# Changing a nanobody against an antibiotic biosynthesis monooxygenase

The starting design is a nanobody that sits against a helical stretch and a neighboring strand of an antibiotic biosynthesis monooxygenase from Actinomycetes, possibly one domain of that protein. All structures and binding outcomes here are computed predictions, not measurements.

Target sequence: MIVRMWEATIAPGRYDEAVEWVRRDLVKRALFTAGCMAAEILVHEGSPASVVLLTRWDVAPVFAEGPPDGMFVRARAQHLQTLRPDIA

Starting nanobody: QVQLQESGGGLVQAGGSLRLSCTASGRIENILYMGWFRQAPGKDREFVAAIDWPDGSTDNAGSVKGRFTISRDNAKNTVYLQMNSLKPEDTAVYYCAAILRINPDTDRYEVYWGQGTQVTVSS

Folding the sequences together gives this model.
């Protein structure tokens, strides 16, 4: 089990637009990618605001979030393994 | 927990038509998308078509545009793939998929897959 954590800082004034893009575009594309099983969205409503997409995979992800230009000021992804990967 | 049951596959000559069906059962109240994917021998599974369950908007892969039509029957929780002008390169196992929101109060989602139905197009 691999968890991909994608986190992005939202450009000022674009919070609602960015969260909607994640909910409708990004989640669909991720879940329809081979190996993806689940997704969860988390937000931080600060200044600056941010969004996190957690996706769970049964194989190493081959996936690019591909955000629209100017929607995020920065983004990054990392892959995490579950602490006990050999327990069913 | 959701079960997807595909049907309608079979053997057809090139230029022919088939209609695939996929019925969802179980905890189906939160379906957001249903769609069709296919996998030919020795190839990766590829997207064919999907439908947004609440609003009915559709998306088709370029390779099947104009030949395949995805549709739905909300009352039966069933998605259809009408396949016209079939070609030998359409030969594959066709899989139904559904994306659900796990709980209406959360932003947690899961994807479920059917077992697949074989479509074989002979020349």

Numbering is sequential along each chain, not by an antibody scheme. The binder's CDR3 loop forms backbone hydrogen bonds with target Met37, Ala39 and Ile41, and covers target Leu31. CDR1, CDR3 and the framework meet target Phe32, while CDR2 pairs with target Arg24.

Each step changes binder residues in the parent sequence, the best design so far, and is judged against it.

## Aspartate 52 to lysine

Asp52, in CDR2, forms a salt bridge with target Arg24. Is the target predicted to be bound less tightly after this change?

Yes, far less tightly, so the parent stays. Lys52 finds no steady partner, and binder Asp107 loses its backbone bond to target Ile41. Binder Asp59 gains a salt bridge with target Lys28, but that apparently cannot offset reversing a charge beside a positive patch.

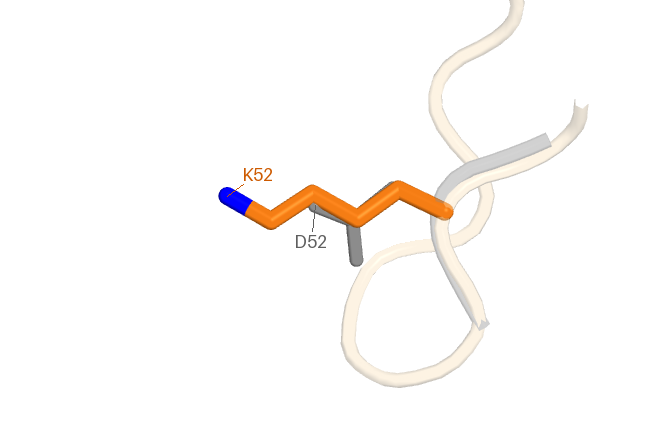
Aspartate 52 to lysine, with the old binder laid onto the new pose (old side chain gray, new orange; target residues, blue in close-ups, are too distant to appear here). Dashes in these pictures mark polar contacts in a single prediction; some don't hold up in repeat predictions, and the text doesn't count them.

## Valine 111 to isoleucine

Val111, in CDR3, touches target Leu31 and Met37. Does the modelled binder become less sticky?

No, about equally sticky, and the change is not kept. Ile111 holds both contacts and reaches target Phe32, so this greasy patch seems to have room for it.

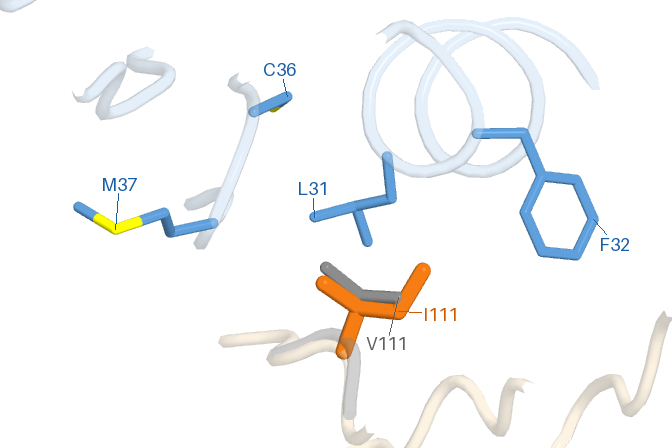
Valine 111 to isoleucine, with target Leu31, Phe32, Cys36 and Met37.

## Aspartate 52 to lysine, arginine 108 to glutamine, valine 111 to isoleucine

Asp52 pairs with target Arg24, Arg108 in CDR3 rests on target Glu40, and Val111 touches target Leu31 and Met37. How does predicted binding compare with the parent's?

It is far worse, and the set is dropped. Gln108 hydrogen-bonds to Glu40 and Ile111 keeps Met37, but Lys52 is again unpartnered. Its effect alone makes it the likeliest cause.

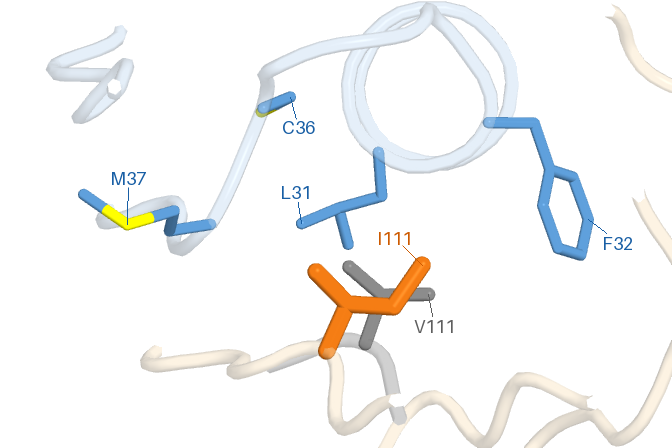
Valine 111 to isoleucine, with target Leu31, Phe32, Cys36 and Met37.

## Tyrosine 33 to aspartate, aspartate 52 to lysine, valine 111 to isoleucine

Tyr33, in CDR1, touches target Lys28 and Phe32 and hydrogen-bonds to the backbone of target Arg24. Asp52 and Val111 sit as before. Is the target expected to be held less tightly?

No, about as tightly, and the parent stays. Lys52 lies near the like charges of Arg24 and Lys28, but Asp33 forms a salt bridge with Lys28. The new acid may compensate for the lost one.

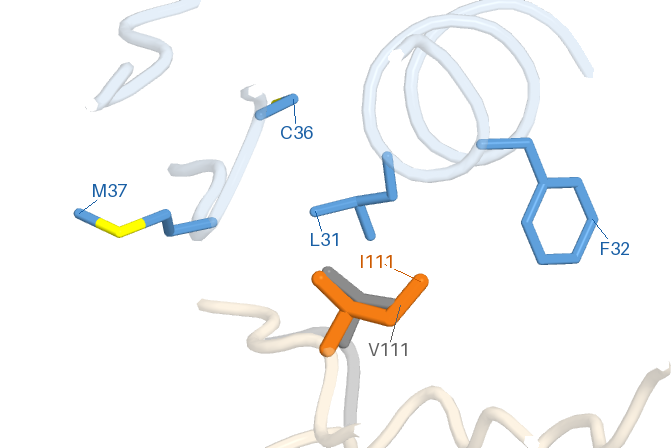
Valine 111 to isoleucine, with target Leu31, Phe32, Cys36 and Met37.

## Valine 111 to methionine

Val111 lies against target Leu31 and Met37. Does predicted stickiness fall?

Yes, plainly, so valine stays. Met111 keeps the same contacts, though binder Ile99 leaves target Lys28. A branched side chain may fit better than a long, flexible one.

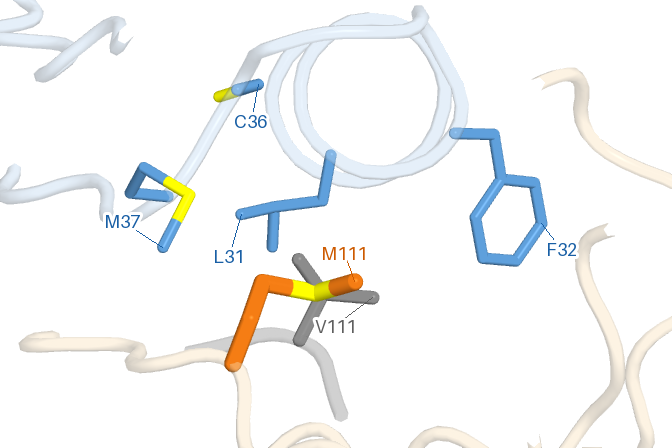
Valine 111 to methionine, with target Leu31, Phe32, Cys36 and Met37.

## Tyrosine 33 to arginine, aspartate 55 to glutamate, isoleucine 99 to alanine

Tyr33 touches target Arg24, Lys28 and Phe32, and Asp55 in CDR2 pairs with Arg24. Ile99, in CDR3, meets target Lys28, Leu31 and Phe32. How does computed binding compare?

It is better, and this becomes the parent sequence. Arg33 lies on Lys28 and Phe32, Glu55 grazes Lys28, and Ala99 keeps Leu31 and Phe32. Binder Leu32 now reaches Lys28, while binder Phe47 and Ala50 close around Phe32. Less bulk at 99 may let the helix settle closer, though this step cannot apportion credit.

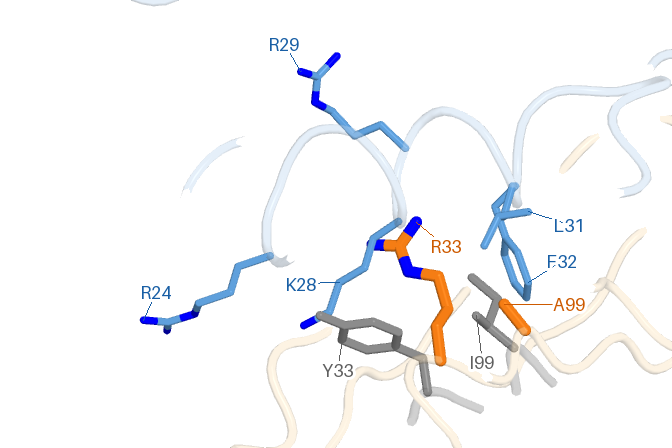
Tyrosine 33 to arginine and isoleucine 99 to alanine, with target Arg24, Lys28, Arg29, Leu31 and Phe32.

## Methionine 34 to valine, glycine 35 to tryptophan, aspartate 52 to glutamine

Met34 and Gly35, in CDR1, only brush target Phe32, while Asp52 now pairs with target Lys28. Is the predicted grip looser?

Yes, far looser, with no reliable complex, so the parent stays. Tryptophan could crowd Phe32, and glutamine gives up a charge pair, but the effects cannot be separated.

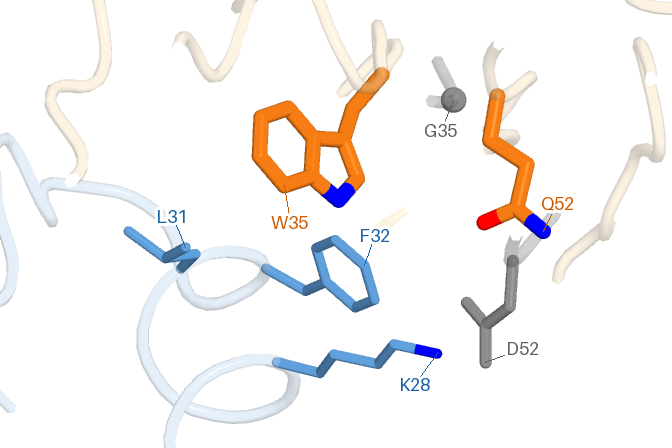
Glycine 35 to tryptophan and aspartate 52 to glutamine, with target Lys28, Leu31 and Phe32.

## Alanine 99 to isoleucine, aspartate 107 to tyrosine, arginine 108 to glutamine

Ala99 touches target Leu31 and Phe32. Asp107 pairs with target Arg23 and lies along target Ile41, and Arg108 rests on target Glu40. Is the binder expected to be less sticky?

Yes, much less, and the set is discarded. No trustworthy arrangement emerges, perhaps because bulk returns at 99 as the Arg23 salt bridge disappears.

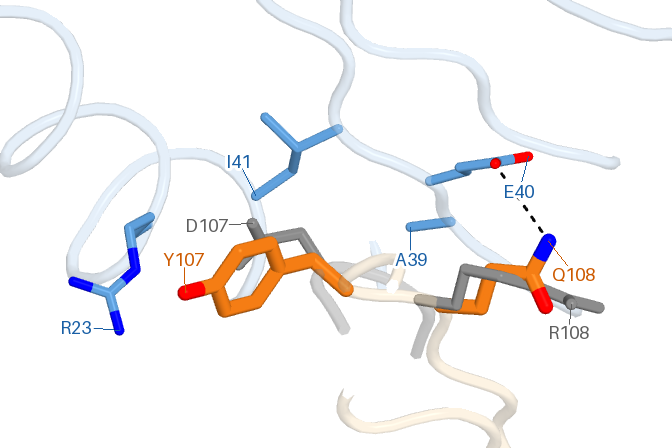
Aspartate 107 to tyrosine and arginine 108 to glutamine, with target Arg23, Ala39, Glu40 and Ile41.

## Alanine 99 to valine, aspartate 107 to asparagine, arginine 108 to serine

These same residues face target Leu31 and Phe32, Arg23 and Ile41, and Glu40, respectively. How does this trio compare in predicted binding?

It is far worse and is dropped, with the binder's placement uncertain. Although the substitutes are smaller, this set also enlarges 99 and neutralizes 107, suggesting a shared cause.

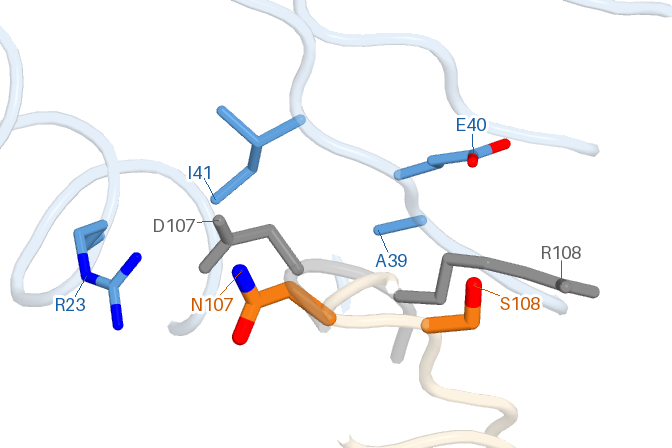
Aspartate 107 to asparagine and arginine 108 to serine, with target Arg23, Ala39, Glu40 and Ile41.

## Arginine 108 to glutamine

Arg108 leans on target Glu40. Is the target bound less tightly in the model?

No, about equally tightly, and arginine stays. Gln108 rests on Glu40 and hydrogen-bonds to it, so a positive charge seems dispensable here.

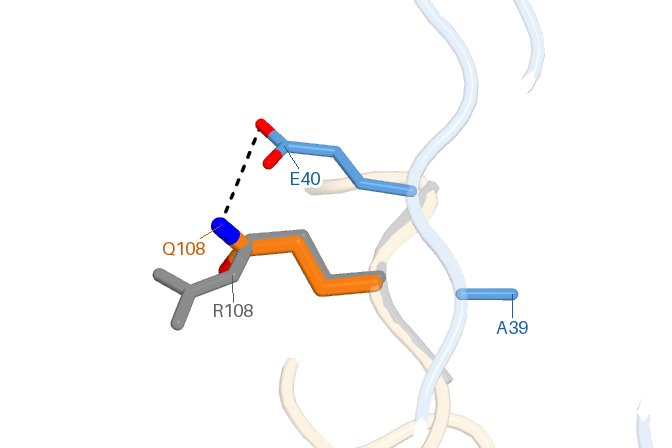
Arginine 108 to glutamine, with target Ala39 and Glu40.

## Glycine 35 to alanine, alanine 98 to glycine, arginine 108 to serine

Gly35 and CDR3's Ala98 skim target Phe32, and Arg108 meets target Glu40. Does computed stickiness drop?

Yes, sharply, and none is kept. No dependable structure shows why. Crowding at 35, a floppier CDR3 or too short a reach at 108 could each contribute.

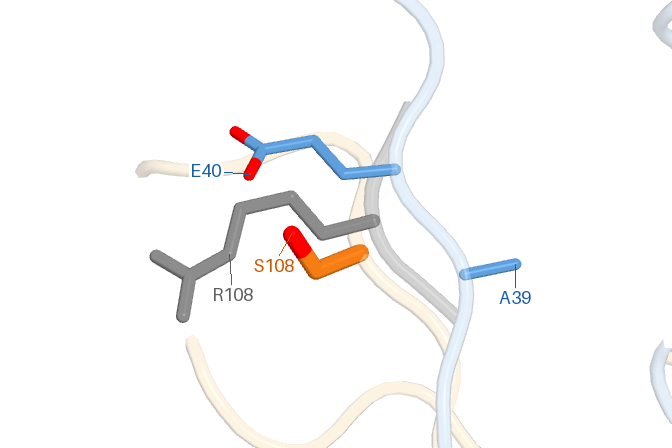
Arginine 108 to serine, with target Ala39 and Glu40.

## Arginine 33 to tryptophan, methionine 34 to glutamine, aspartate 107 to tyrosine

Arg33 covers target Lys28 and Phe32, which Met34 brushes, and Asp107 pairs with target Arg23. How does modelled binding compare?

It is worse, so the parent stays. Trp33 and Gln34 keep similar contacts, but binder Leu32 leaves Lys28. Tyr107 retains the backbone bond to target Ile41 and lies against Arg23 without a salt bridge, plausibly part of the cost.

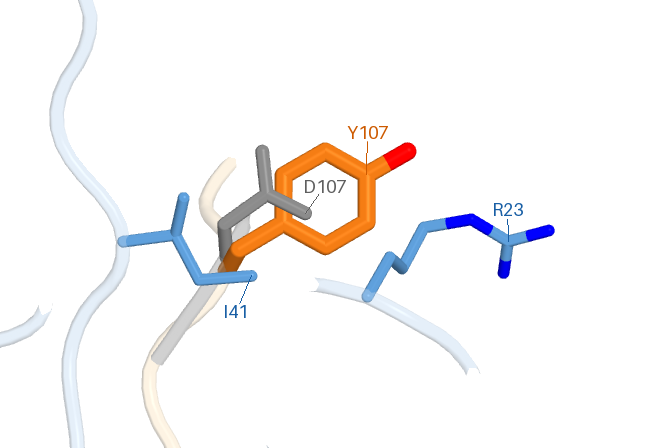
Aspartate 107 to tyrosine, with target Arg23 and Ile41.

## Leucine 32 to arginine, glycine 35 to histidine, tyrosine 109 to phenylalanine

Leu32, in CDR1, touches target Lys28, and Gly35 borders target Phe32. Tyr109, in CDR3, spans target Val27, Leu31, Ala39 and Ile41. Is a looser hold predicted?

Yes, far looser, with no convincing complex, and the set is rejected. Arg32 might repel Lys28, and His35 might crowd Phe32. The effect of losing the tyrosine hydroxyl remains unknown.

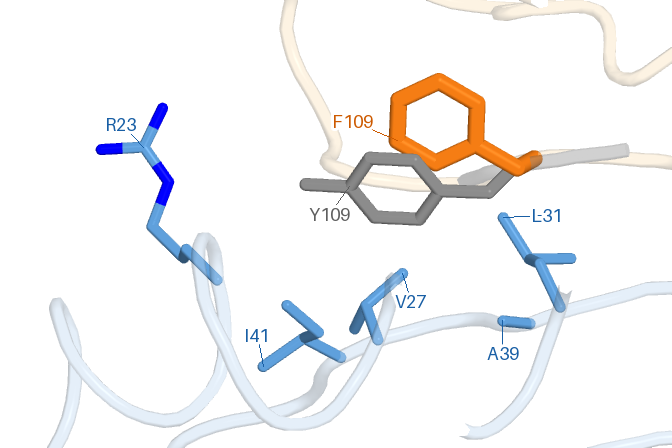
Tyrosine 109 to phenylalanine, with target Arg23, Val27, Leu31, Ala39 and Ile41.

## Glutamate 55 to aspartate

Glu55 grazes target Lys28. Is the variant predicted to be less sticky?

No, about equally sticky, and glutamate stays. Asp55 has no lasting contact, while binder Arg33 gains a hydrogen bond to the backbone of Lys28. Position 55 therefore probably contributed little to the earlier gain.

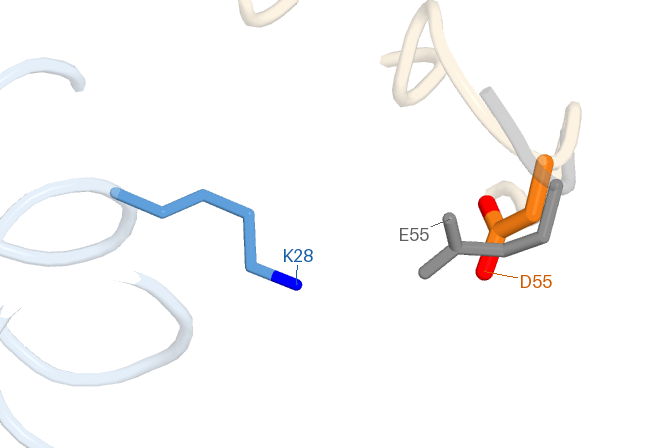
Glutamate 55 to aspartate, with target Lys28.

## Valine 111 to isoleucine, with Arg33, Glu55 and Ala99 present

Val111 touches target Leu31 and makes a backbone bond with target Met37. How does predicted binding compare in this setting?

It is better, and this becomes the parent sequence. Ile111 keeps the backbone bond and nestles against Met37 and target Phe32 in place of Leu31. The change was neutral earlier, so it may now fill space opened by Ala99.

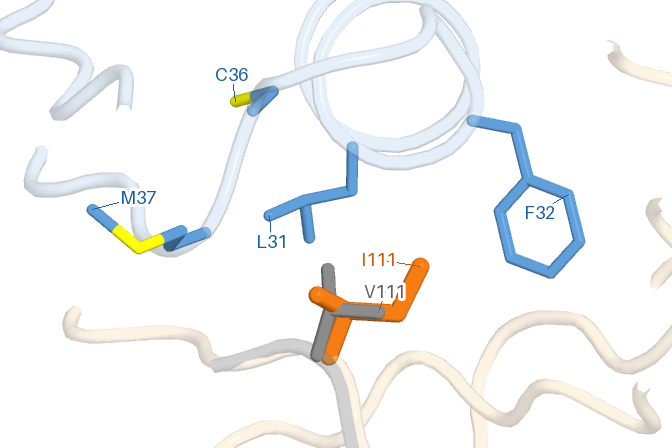
Valine 111 to isoleucine, with target Leu31, Phe32, Cys36 and Met37.

## Glycine 35 to leucine, alanine 99 to valine, arginine 108 to aspartate

Gly35 borders target Phe32, Ala99 touches it and target Leu31, and Arg108 now forms a salt bridge with target Glu40. Is the target expected to be bound less tightly?

Yes, far less, with no credible placement, so the parent stays. Added bulk near Phe32 and an acid facing Glu40 are both plausible causes.

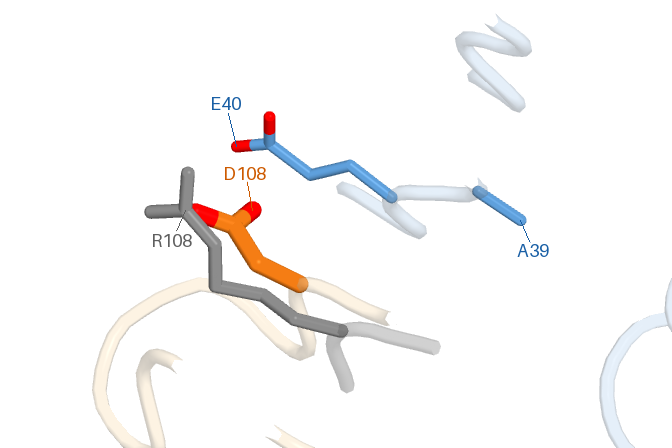
Arginine 108 to aspartate, with target Ala39 and Glu40.

## Alanine 99 to isoleucine

Ala99 sits against target Leu31 and Phe32. Does the modelled binder lose stickiness?

Yes, a great deal, so alanine stays. Ile99 touches the same residues, but binder Leu32 and Trp53 lose contact with target Lys28. The bulk that the starting design carried here probably props this interface apart.

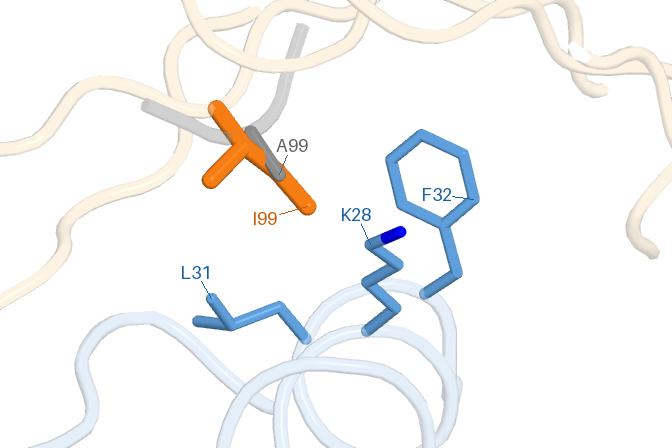
Alanine 99 to isoleucine, with target Lys28, Leu31 and Phe32.

## Arginine 33 to aspartate

Arg33 lies across target Lys28 and Phe32. How does computed binding compare?

It is far worse, and arginine stays. Asp33 keeps both contacts and adds a salt bridge with Lys28, yet binder Leu32, Asp52 and Trp53 all lose packing or bonding there. Asp33 may compete with Asp52, a conflict absent when it accompanied Lys52.

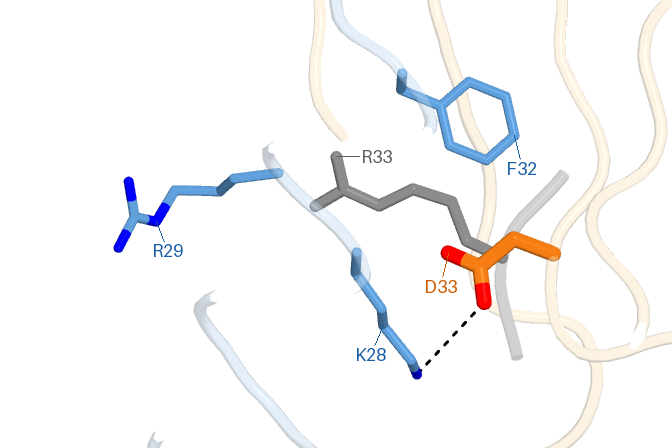
Arginine 33 to aspartate, with target Lys28, Arg29 and Phe32.

## What this target wants from a binder

The best design carries Arg33, Glu55, Ala99 and Ile111, and is predicted to bind far better than the start, with a confidently modelled interface.

Final nanobody: QVQLQESGGGLVQAGGSLRLSCTASGRIENILRMGWFRQAPGKDREFVAAIDWPEGSTDNAGSVKGRFTISRDNAKNTVYLQMNSLKPEDTAVYYCAAALRINPDTDRYEIYWGQGTQVTVSS

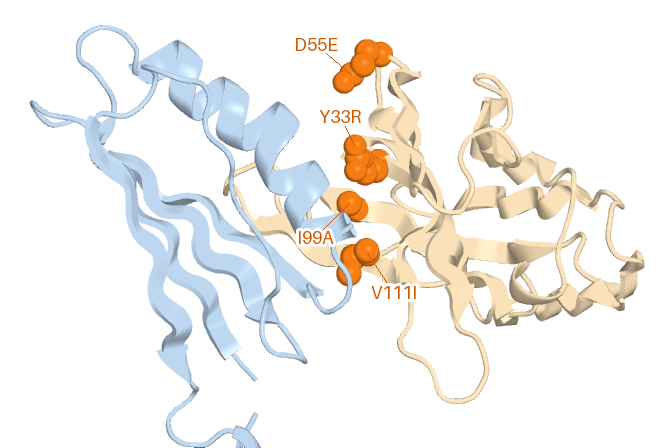
The whole final complex, with the target pale blue, the binder pale orange and the changed side chains as orange spheres.

The predictions favor a snug, mostly nonpolar cradle for target Phe32, built from binder Arg33, Phe37, Phe47, Ala50, Ala97, Ala99 and Ile111. They prefer a small residue at 99 and, alongside it, isoleucine at 111. Every set that replaced Gly35 fared badly, though that position was never changed alone.

Around target Lys28, they favor an acid at binder position 52, supported by Leu32, Arg33, Trp53 and Glu55. Along the strand, the favored design keeps CDR3's backbone bonds to target Met37, Ala39 and Ile41, with binder Tyr109 covering nonpolar residues and Asp107 paired with target Arg23. Position 108 accepts arginine or glutamine opposite target Glu40.

The predictions discourage bulk at 99, methionine at 111, lysine at 52 without a compensating acid, and aspartate at 33 beside Asp52. A new salt bridge seems to help little when it costs the contacts around it.